A tryptophan on one of the target's helices lies at the centre of this site, within reach of all three loops of a nanobody (VHH). The target is a bacterial Ead/Ea22-like family protein, or possibly one domain of it. Nothing here is measured in a lab: the structures are predicted, and each effect is judged by the prediction model's interface score.

Target sequence: MSDINKQARDKLKSAAAKAADNFDPNMFVETRDVLGLLDELEAAEKRIAELERKEQHSERQSVIDALAGSGEEWSDIEEYMQKWDAERASAAGKGE

Starting nanobody: AVQLQASGGGFVQPGGSLRLSCAASGFSISTYTMGWFRQAPGKEREFVSAINSGGSITYYADSVKGRFTISRDNSKNTVYLQMNSLRAEDTATYYCAANTKKQRPARQDYDYWGQGTQVTVSS

Predicted starting complex, target first:
């Protein structure tokens, strides 16, 4: 599976490099190679989003565990986590 | 009368799963911190998990992290404990409890306690 997609990527890369060396603004490639590259890109984007979601969830729980483990009361943990969550939401909104 | 009714216990093989429920009556849990505790015969009652009133913060004893998940549904006045990858050492009577006071999550005096539900993990 990945070998076929790698072959398509290498083929497109080689064709584009050749066109660029010749100052050719156009090149002809097989549609299936372009579609394969676009499918691979979409899959990679979905995987990155999943990994980022898992990392954020794990990081948040680690902060909670550290506060509780140090003996902080519920009110202090809640207050801290409200700020922590708001800062992360603001950063995520900026990256929209 | 204020009551917390724990249910969902039973017999399960090691590696199995159970979901405990704790239904409150006589008061609303919406402003309470809720907790799960357990006690095996001959042992002291120990903290299992706790969740704040809004449900945004959860905390777990090290022995159950990654295996147990606490949740709440304030509209049903109920707290849950999803127990996965159960082990023999999880065998105990499980109690739910509610507290309005802002205290530390673990080993806290809670205002209201349920009667408990038995969980037995047998090899």
């Amino acid at each position: 599976m990945s070998d076929i997609n790698k072959q398509a990527r290498d083929k497109l890369k080689s064709a584009a490099a050749k066109a660029a060396d010749n100052f050719d603004p156009n090149m002809f490639v097989e549609t299936r190679d372009v579609l394969g590259l676009l499918d691979e890109l979409e899959a990679a984007e979905k995987r990155i989003a999943e990994l980022e979601r898992k990392e954020q969830h794990s990081e948040r729980q680690s902060v909670i565990d550290a506060l509780a483990g140090s003996g902080e009361e519920w009110s202090d943990i809640e207050e801290y986590m409200q700020k922590w969550d708001a800062e992360r939401a603001s950063a995520a909104g900026k990256g929209e | 009368a204020v009551q917390l009714q724990a249910s969902g216990g039973g017999f399960v093989q090691p590696g199995g799963s159970l979901r405990l429920s704790c239904a409150a009556s006589g008061f609303s849990i919406s402003t309470y911190t809720m907790g799960w505790f357990r006690q095996a015969p001959g042992k002291e009652r120990e903290f299992v998990s706790a969740i704040n009133s809004g449900g945004s913060i959860t905390y777990y004893a090290d022995s159950v992290k990654g295996r147990f998940t606490i949740s709440r549904d304030n509209s049903k006045n109920t707290v849950y404990l999803q127990m996965n990858s159960l082990r023999a050492e999880d065998t105990a009577t499980y109690y739910c409890a509610a507290n309005t006071k802002k205290q530390r999550p673990a080993r806290q005096d809670y205002d209201y306690w349920g009667q408990g539900t038995q969980v037995t993990v047998s090899s």

Numbering runs sequentially along each chain and follows no antibody scheme. At the start, the binder's Thr33, Ala50, Asn52, Ile57 and Pro105 surround that tryptophan, the target's Trp74. Nearby, the target offers hydrophobic side chains (Ile64, Ile77, Met81) and acidic ones (Asp65, Glu72, Glu73, Glu78). Each round mutates the parent, the best design so far, and is compared with it.

## Round 1: position 104

Mutating arginine 104 to aspartate in CDR3 is predicted to diminish binding. The parent's arginine rests against the target's Gly71, whereas the variant cannot be placed with confidence. The target's Glu72 and Glu73 follow in the same loop, so repulsion between negative charges is a plausible cause.

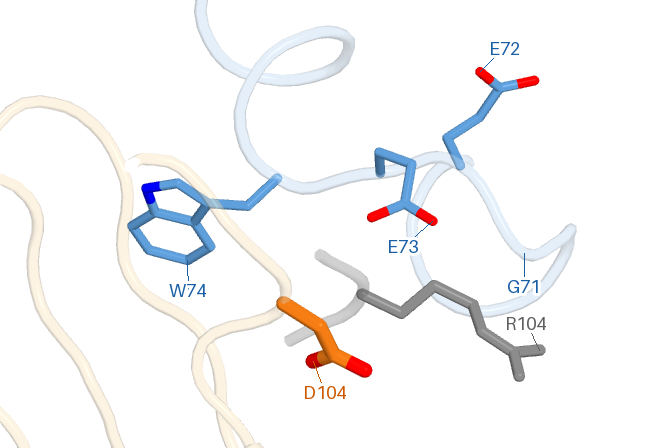
Arginine 104 (gray) to aspartate (orange), with the target's Gly71, Glu72, Glu73 and Trp74 in blue. These views use one predicted model apiece and draw its polar contacts as dashes; a bond that most other predictions lack is treated as absent in the text.

## Round 2: positions 52 and 56

Two CDR2 mutations, asparagine 52 to tyrosine and serine 56 to aspartate, give a predicted loss. The parent's Asn52 touches the target's Trp74 and hydrogen-bonds to its Glu78, while the backbone of Ser56 bonds to the target's Arg60. The variant has no reliable pose, and neither mutation can be blamed alone.

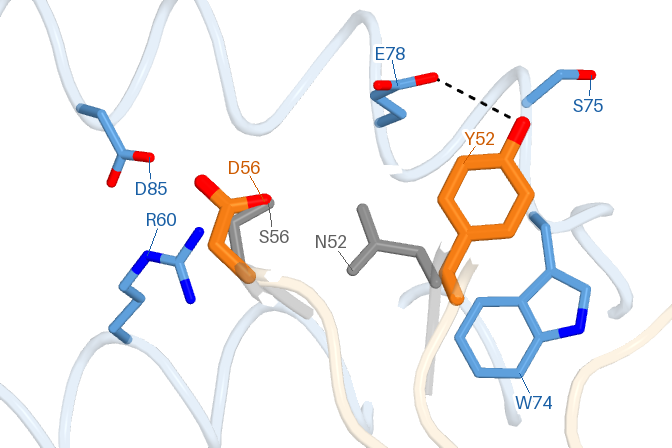
Asparagine 52 to tyrosine and serine 56 to aspartate, near the target's Arg60, Trp74 and Glu78.

## Round 3: positions 57 and 104

Combining isoleucine 57 to arginine in CDR2 with arginine 104 to histidine in CDR3 is inferior by the score. The parent's Ile57 nestles among the target's Ile64, Trp74, Ile77, Glu78 and Met81. A charge may be costly in that largely hydrophobic patch, and histidine gives up most of the positive charge beside the acidic loop. Either could matter, and the variant's placement is uncertain.

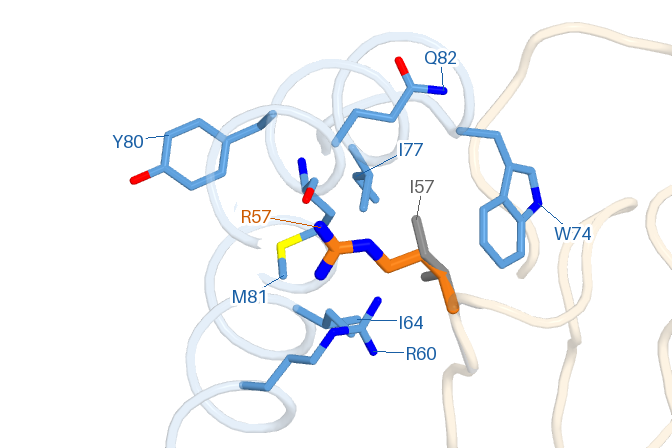
Isoleucine 57 to arginine, laid onto the parent's pose among the target's Ile64, Trp74, Ile77 and Met81.

## Round 4: position 33

In CDR1, threonine 33 to arginine is predicted to boost binding. Arginine keeps the contact with the target's Trp74 and adds a salt bridge to Glu78, which loses its hydrogen bond to the binder's Asn52. The gain could come from the charge pair or simply from a better fit than threonine offers. This variant becomes the parent.

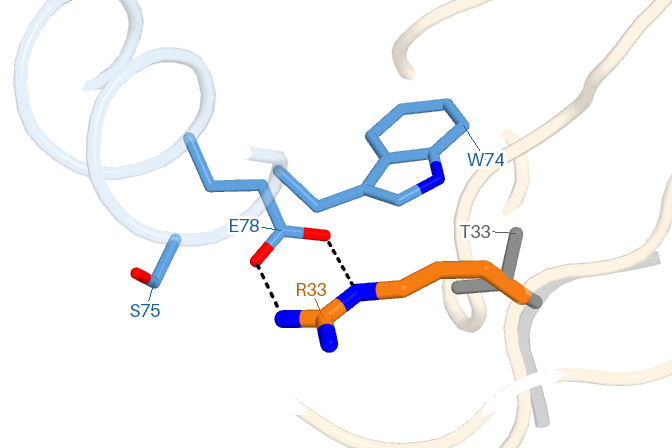
Threonine 33 to arginine, with the target's Trp74, Ser75 and Glu78.

## Round 5: position 51

Changing isoleucine 51 to tyrosine in CDR2 brings a large predicted loss. The isoleucine only grazes the target's Trp74, and the variant yields no trustworthy complex, so contacts do not explain the result. This position usually faces a nanobody's core, where a bulky ring might distort the loop.

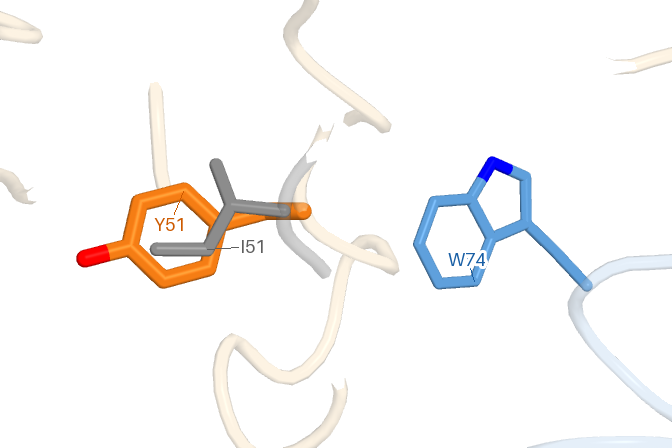
Isoleucine 51 to tyrosine, laid onto the parent's pose near the target's Trp74.

## Round 6: position 57

Isoleucine 57 to leucine is predicted to be harmful. Isoleucine sits in the target's hydrophobic patch, but with leucine the model no longer settles on a pose. The two side chains match in size and differ in branching, which suggests that shape matters here as well as hydrophobicity.

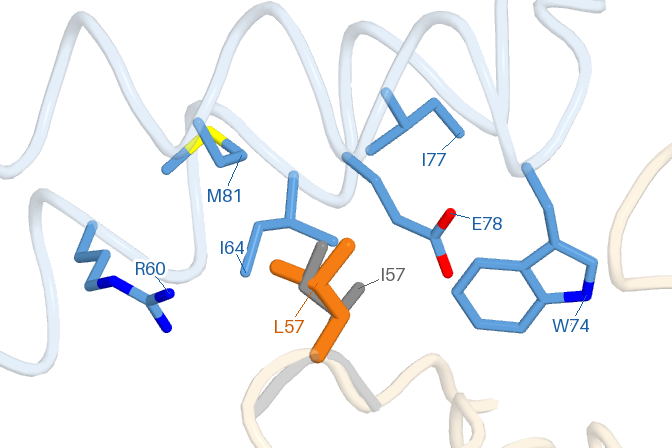
Isoleucine 57 to leucine, with the target's Ile64, Trp74, Ile77 and Met81.

## Round 7: position 50

Alanine 50 to proline, at the start of CDR2, is far inferior by the score. The small alanine lies against the target's Trp74, and the proline variant finds no convincing position. Proline restricts the backbone and lacks an amide hydrogen, so it may disturb the strand that supports this contact.

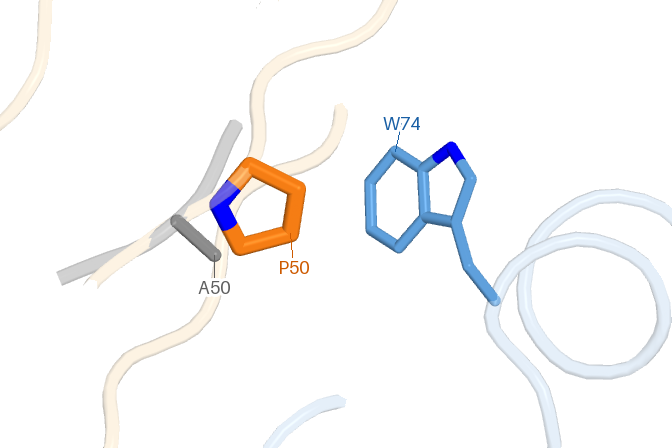
Alanine 50 to proline, beside the target's Trp74.

## Round 8: position 59

Mutating tyrosine 59 to tryptophan in CDR2 is predicted to diminish binding sharply. The tyrosine lies along a target helix at Asp65 and Ala68, while the variant's contacts are too uncertain to read. The larger ring may not fit that surface, even though it is also aromatic.

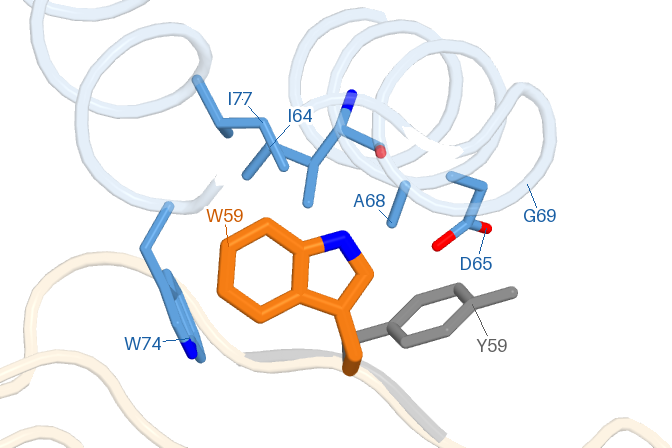
Tyrosine 59 to tryptophan, laid onto the parent's pose by the target's Ile64, Asp65, Ala68 and Gly69.

## Round 9: positions 58 and 104

Together, threonine 58 to glutamate in CDR2 and arginine 104 to leucine in CDR3 produce a predicted loss. In the current parent, the Thr58 backbone hydrogen-bonds to the target's Gln61, and Arg104 bonds to the backbone of the target's Gly71 and touches Glu73. No dependable pose emerges for the variant. Both mutations make the binder more negative against an acidic site, a possible cause, but their effects cannot be separated.

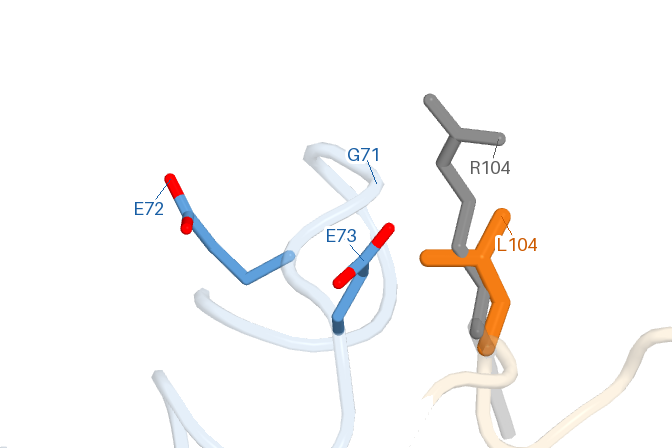
Arginine 104 to leucine, with the target's Gly71, Glu72 and Glu73.

## Round 10: position 105

Proline 105 to tryptophan in CDR3 is predicted to be harmful. The compact proline fits against the target's Trp74 and Ile77, and the model is unsure where the variant sits. Tryptophan may crowd this space, or the loop may miss proline's rigidity.

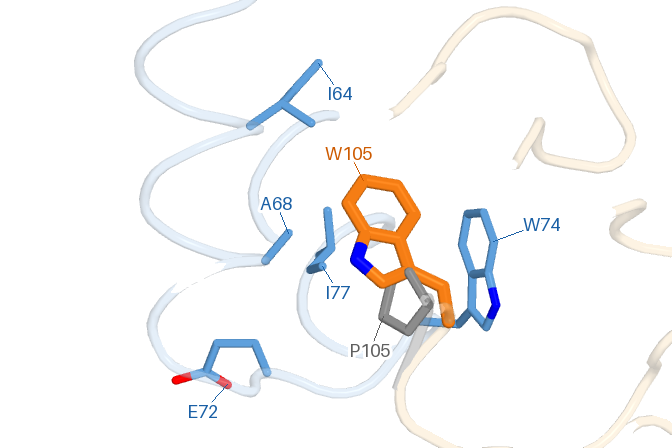
Proline 105 to tryptophan, with the target's Ala68, Trp74 and Ile77.

## Round 11: position 107

Arginine 107 to glycine, also in CDR3, brings a large predicted gain. Neither residue keeps a steady hold on the target, and the binder's Arg104 even loses its hydrogen bond to the target's Gly71, so contacts do not account for the gain. Glycine might let the loop take a more suitable shape. The new parent carries Arg33 and Gly107.

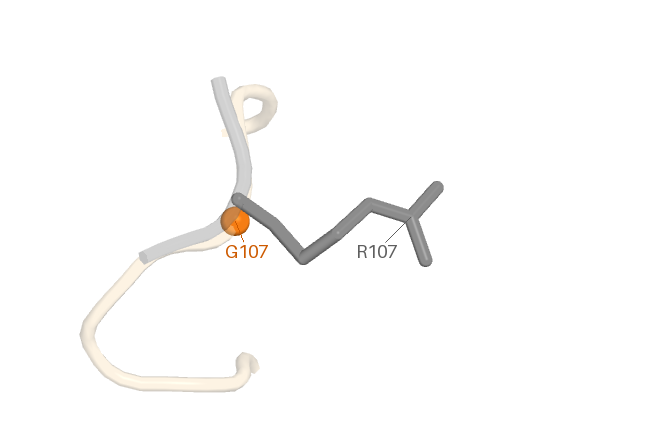
Arginine 107 to glycine, with no target residue near enough to draw.

## Round 12: positions 33 and 57

Pairing arginine 33 to threonine with isoleucine 57 to phenylalanine is far inferior by the score. The first mutation removes the side chain that forms a salt bridge with the target's Glu78, and the second puts a broad ring where isoleucine meets the hydrophobic patch. The resulting pose is unreliable. Rounds 4 and 6 suggest that both changes could contribute, in unknown shares.

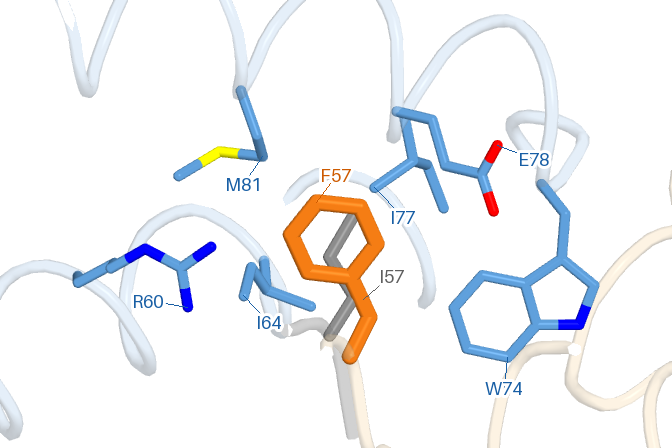
Isoleucine 57 to phenylalanine, with the target's Ile64, Trp74, Ile77 and Met81.

## Round 13: positions 58 and 99

Threonine 58 to valine in CDR2, with asparagine 99 to glycine in CDR3, is predicted to be helpful. Valine keeps the backbone hydrogen bond to the target's Gln61, and glycine gives up a glancing contact with the target's Trp74. Meanwhile the binder's Lys101 comes to rest on the target's Ser75 and hydrogen-bonds to it through its backbone. CDR3 may have shifted, though neither mutation can take the credit alone. Both pass into the parent.

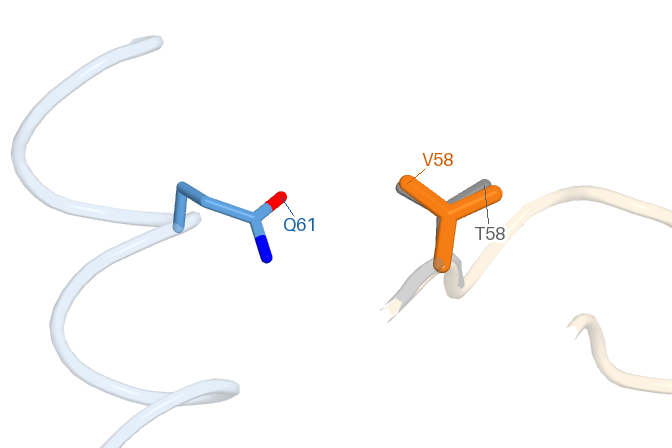
Threonine 58 to valine, beside the target's Gln61.

## Round 14: position 33

Arginine 33 to tryptophan is predicted to be harmless, scoring about level with the parent. The new ring touches the target's Trp74 and Glu78, replacing the salt bridge with a hydrogen bond, and the binder's Asn52 regains its own bond to Glu78. The two arrangements appear comparable. The parent keeps Arg33.

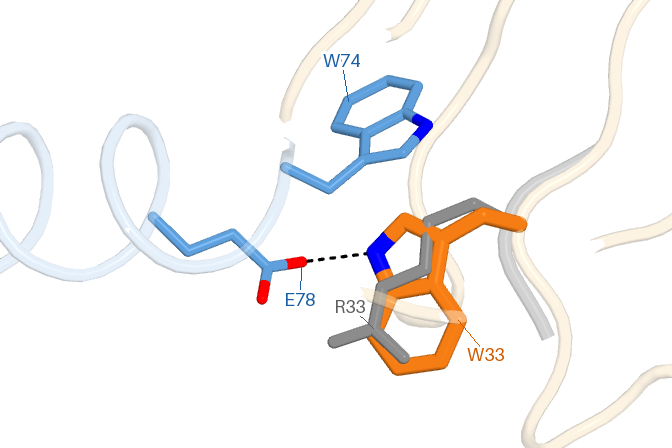
Arginine 33 to tryptophan, with the target's Trp74 and Glu78.

## Round 15: position 104

Changing arginine 104 to lysine leaves predicted binding essentially unchanged. Both side chains lean on the target's Gly71 and Glu73. Set beside the loss with aspartate, this suggests that either long, positive side chain suits the acidic loop. Arg104 stays.

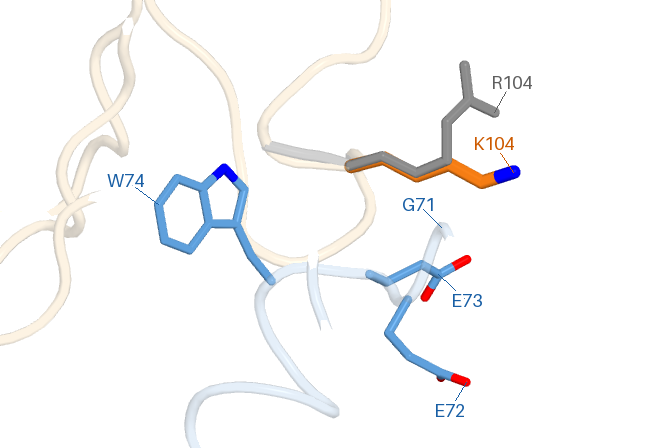
Arginine 104 to lysine, with the target's Gly71, Glu72, Glu73 and Trp74.

## Round 16: positions 59 and 105

Tyrosine 59 to glycine and proline 105 to alanine together cause a large predicted loss. Where tyrosine covers the target's Asp65 and Ala68, glycine only brushes the helix. Alanine retains proline's contacts with the target's Ala68 and Trp74 but loses Ile77. New contacts appear, including backbone hydrogen bonds from the binder's Ala105 and Tyr60 to the target's Glu72 and Asp65, respectively. They seem not to repay the lost packing, although the cost of each mutation is unknown.

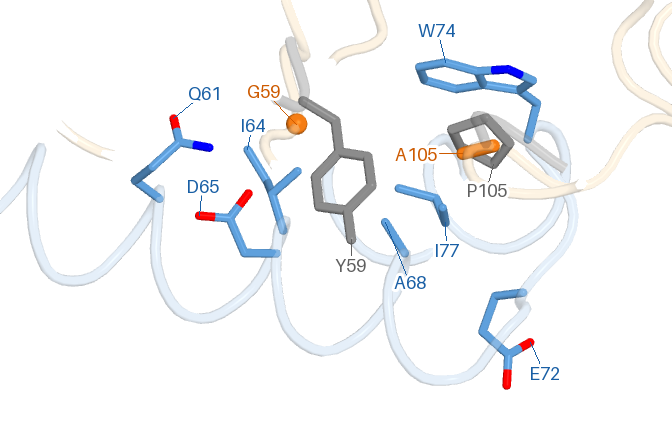
Proline 105 to alanine and tyrosine 59 to glycine, with the target's Asp65, Ala68, Glu72, Trp74 and Ile77.

## Round 17: position 33

Arginine 33 to proline is about neutral by the score. Proline still touches the target's Trp74, and as the salt bridge disappears, the binder's Asn52 again hydrogen-bonds to the target's Glu78. The salt bridge therefore looks dispensable in this parent, and contacts alone do not explain why threonine fares worse than arginine in round 4. The parent is unchanged.

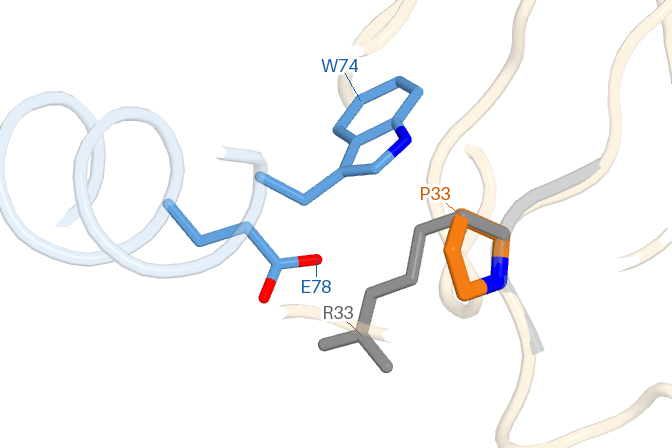
Arginine 33 to proline, with the target's Trp74 and Glu78.

## What the predictions favor

The best design is the parent from round 13, which combines threonine 33 to arginine, threonine 58 to valine, asparagine 99 to glycine and arginine 107 to glycine. It is far superior to the start by the score, and its interface is predicted with moderate confidence.

Final nanobody: AVQLQASGGGFVQPGGSLRLSCAASGFSISTYRMGWFRQAPGKEREFVSAINSGGSIVYYADSVKGRFTISRDNSKNTVYLQMNSLRAEDTATYYCAAGTKKQRPAGQDYDYWGQGTQVTVSS

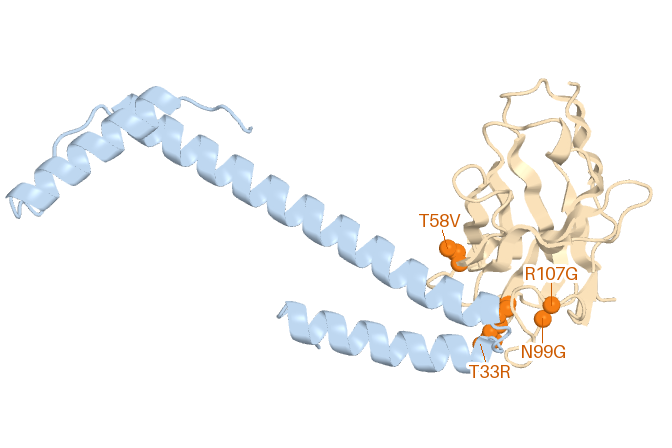
The whole final complex, with the target pale blue, the binder pale orange and the side chains that differ from the start as orange spheres.

The predictions favor a binder that encloses the target's Trp74. The binder's Arg33, Ala50, Asn52, Ile57 and Pro105 pack around it, while Tyr110 and the backbone of Gln103 hydrogen-bond to it. Farther out, the backbones of Ser56, Val58 and Lys101 hold the target's Arg60, Gln61 and Ser75, and the framework's Lys65 pairs with the target's Asp65.

Among the side chains tried, the preferences are isoleucine at 57 for the hydrophobic patch, tyrosine at 59 along the helix, and compact alanine at 50 and proline at 105. Position 104 suits arginine or lysine, and position 33 accepts arginine, tryptophan or proline. Glycine is favored at 107 despite having no steady contact, and Val58 and Gly99 are favored as a pair.

The predictions argue against larger aromatic rings at 51, 59 and 105, proline at 50, negative charge at 104, and trimming 59 and 105 together. At 57, even a change as modest as leucine is expected to weaken binding.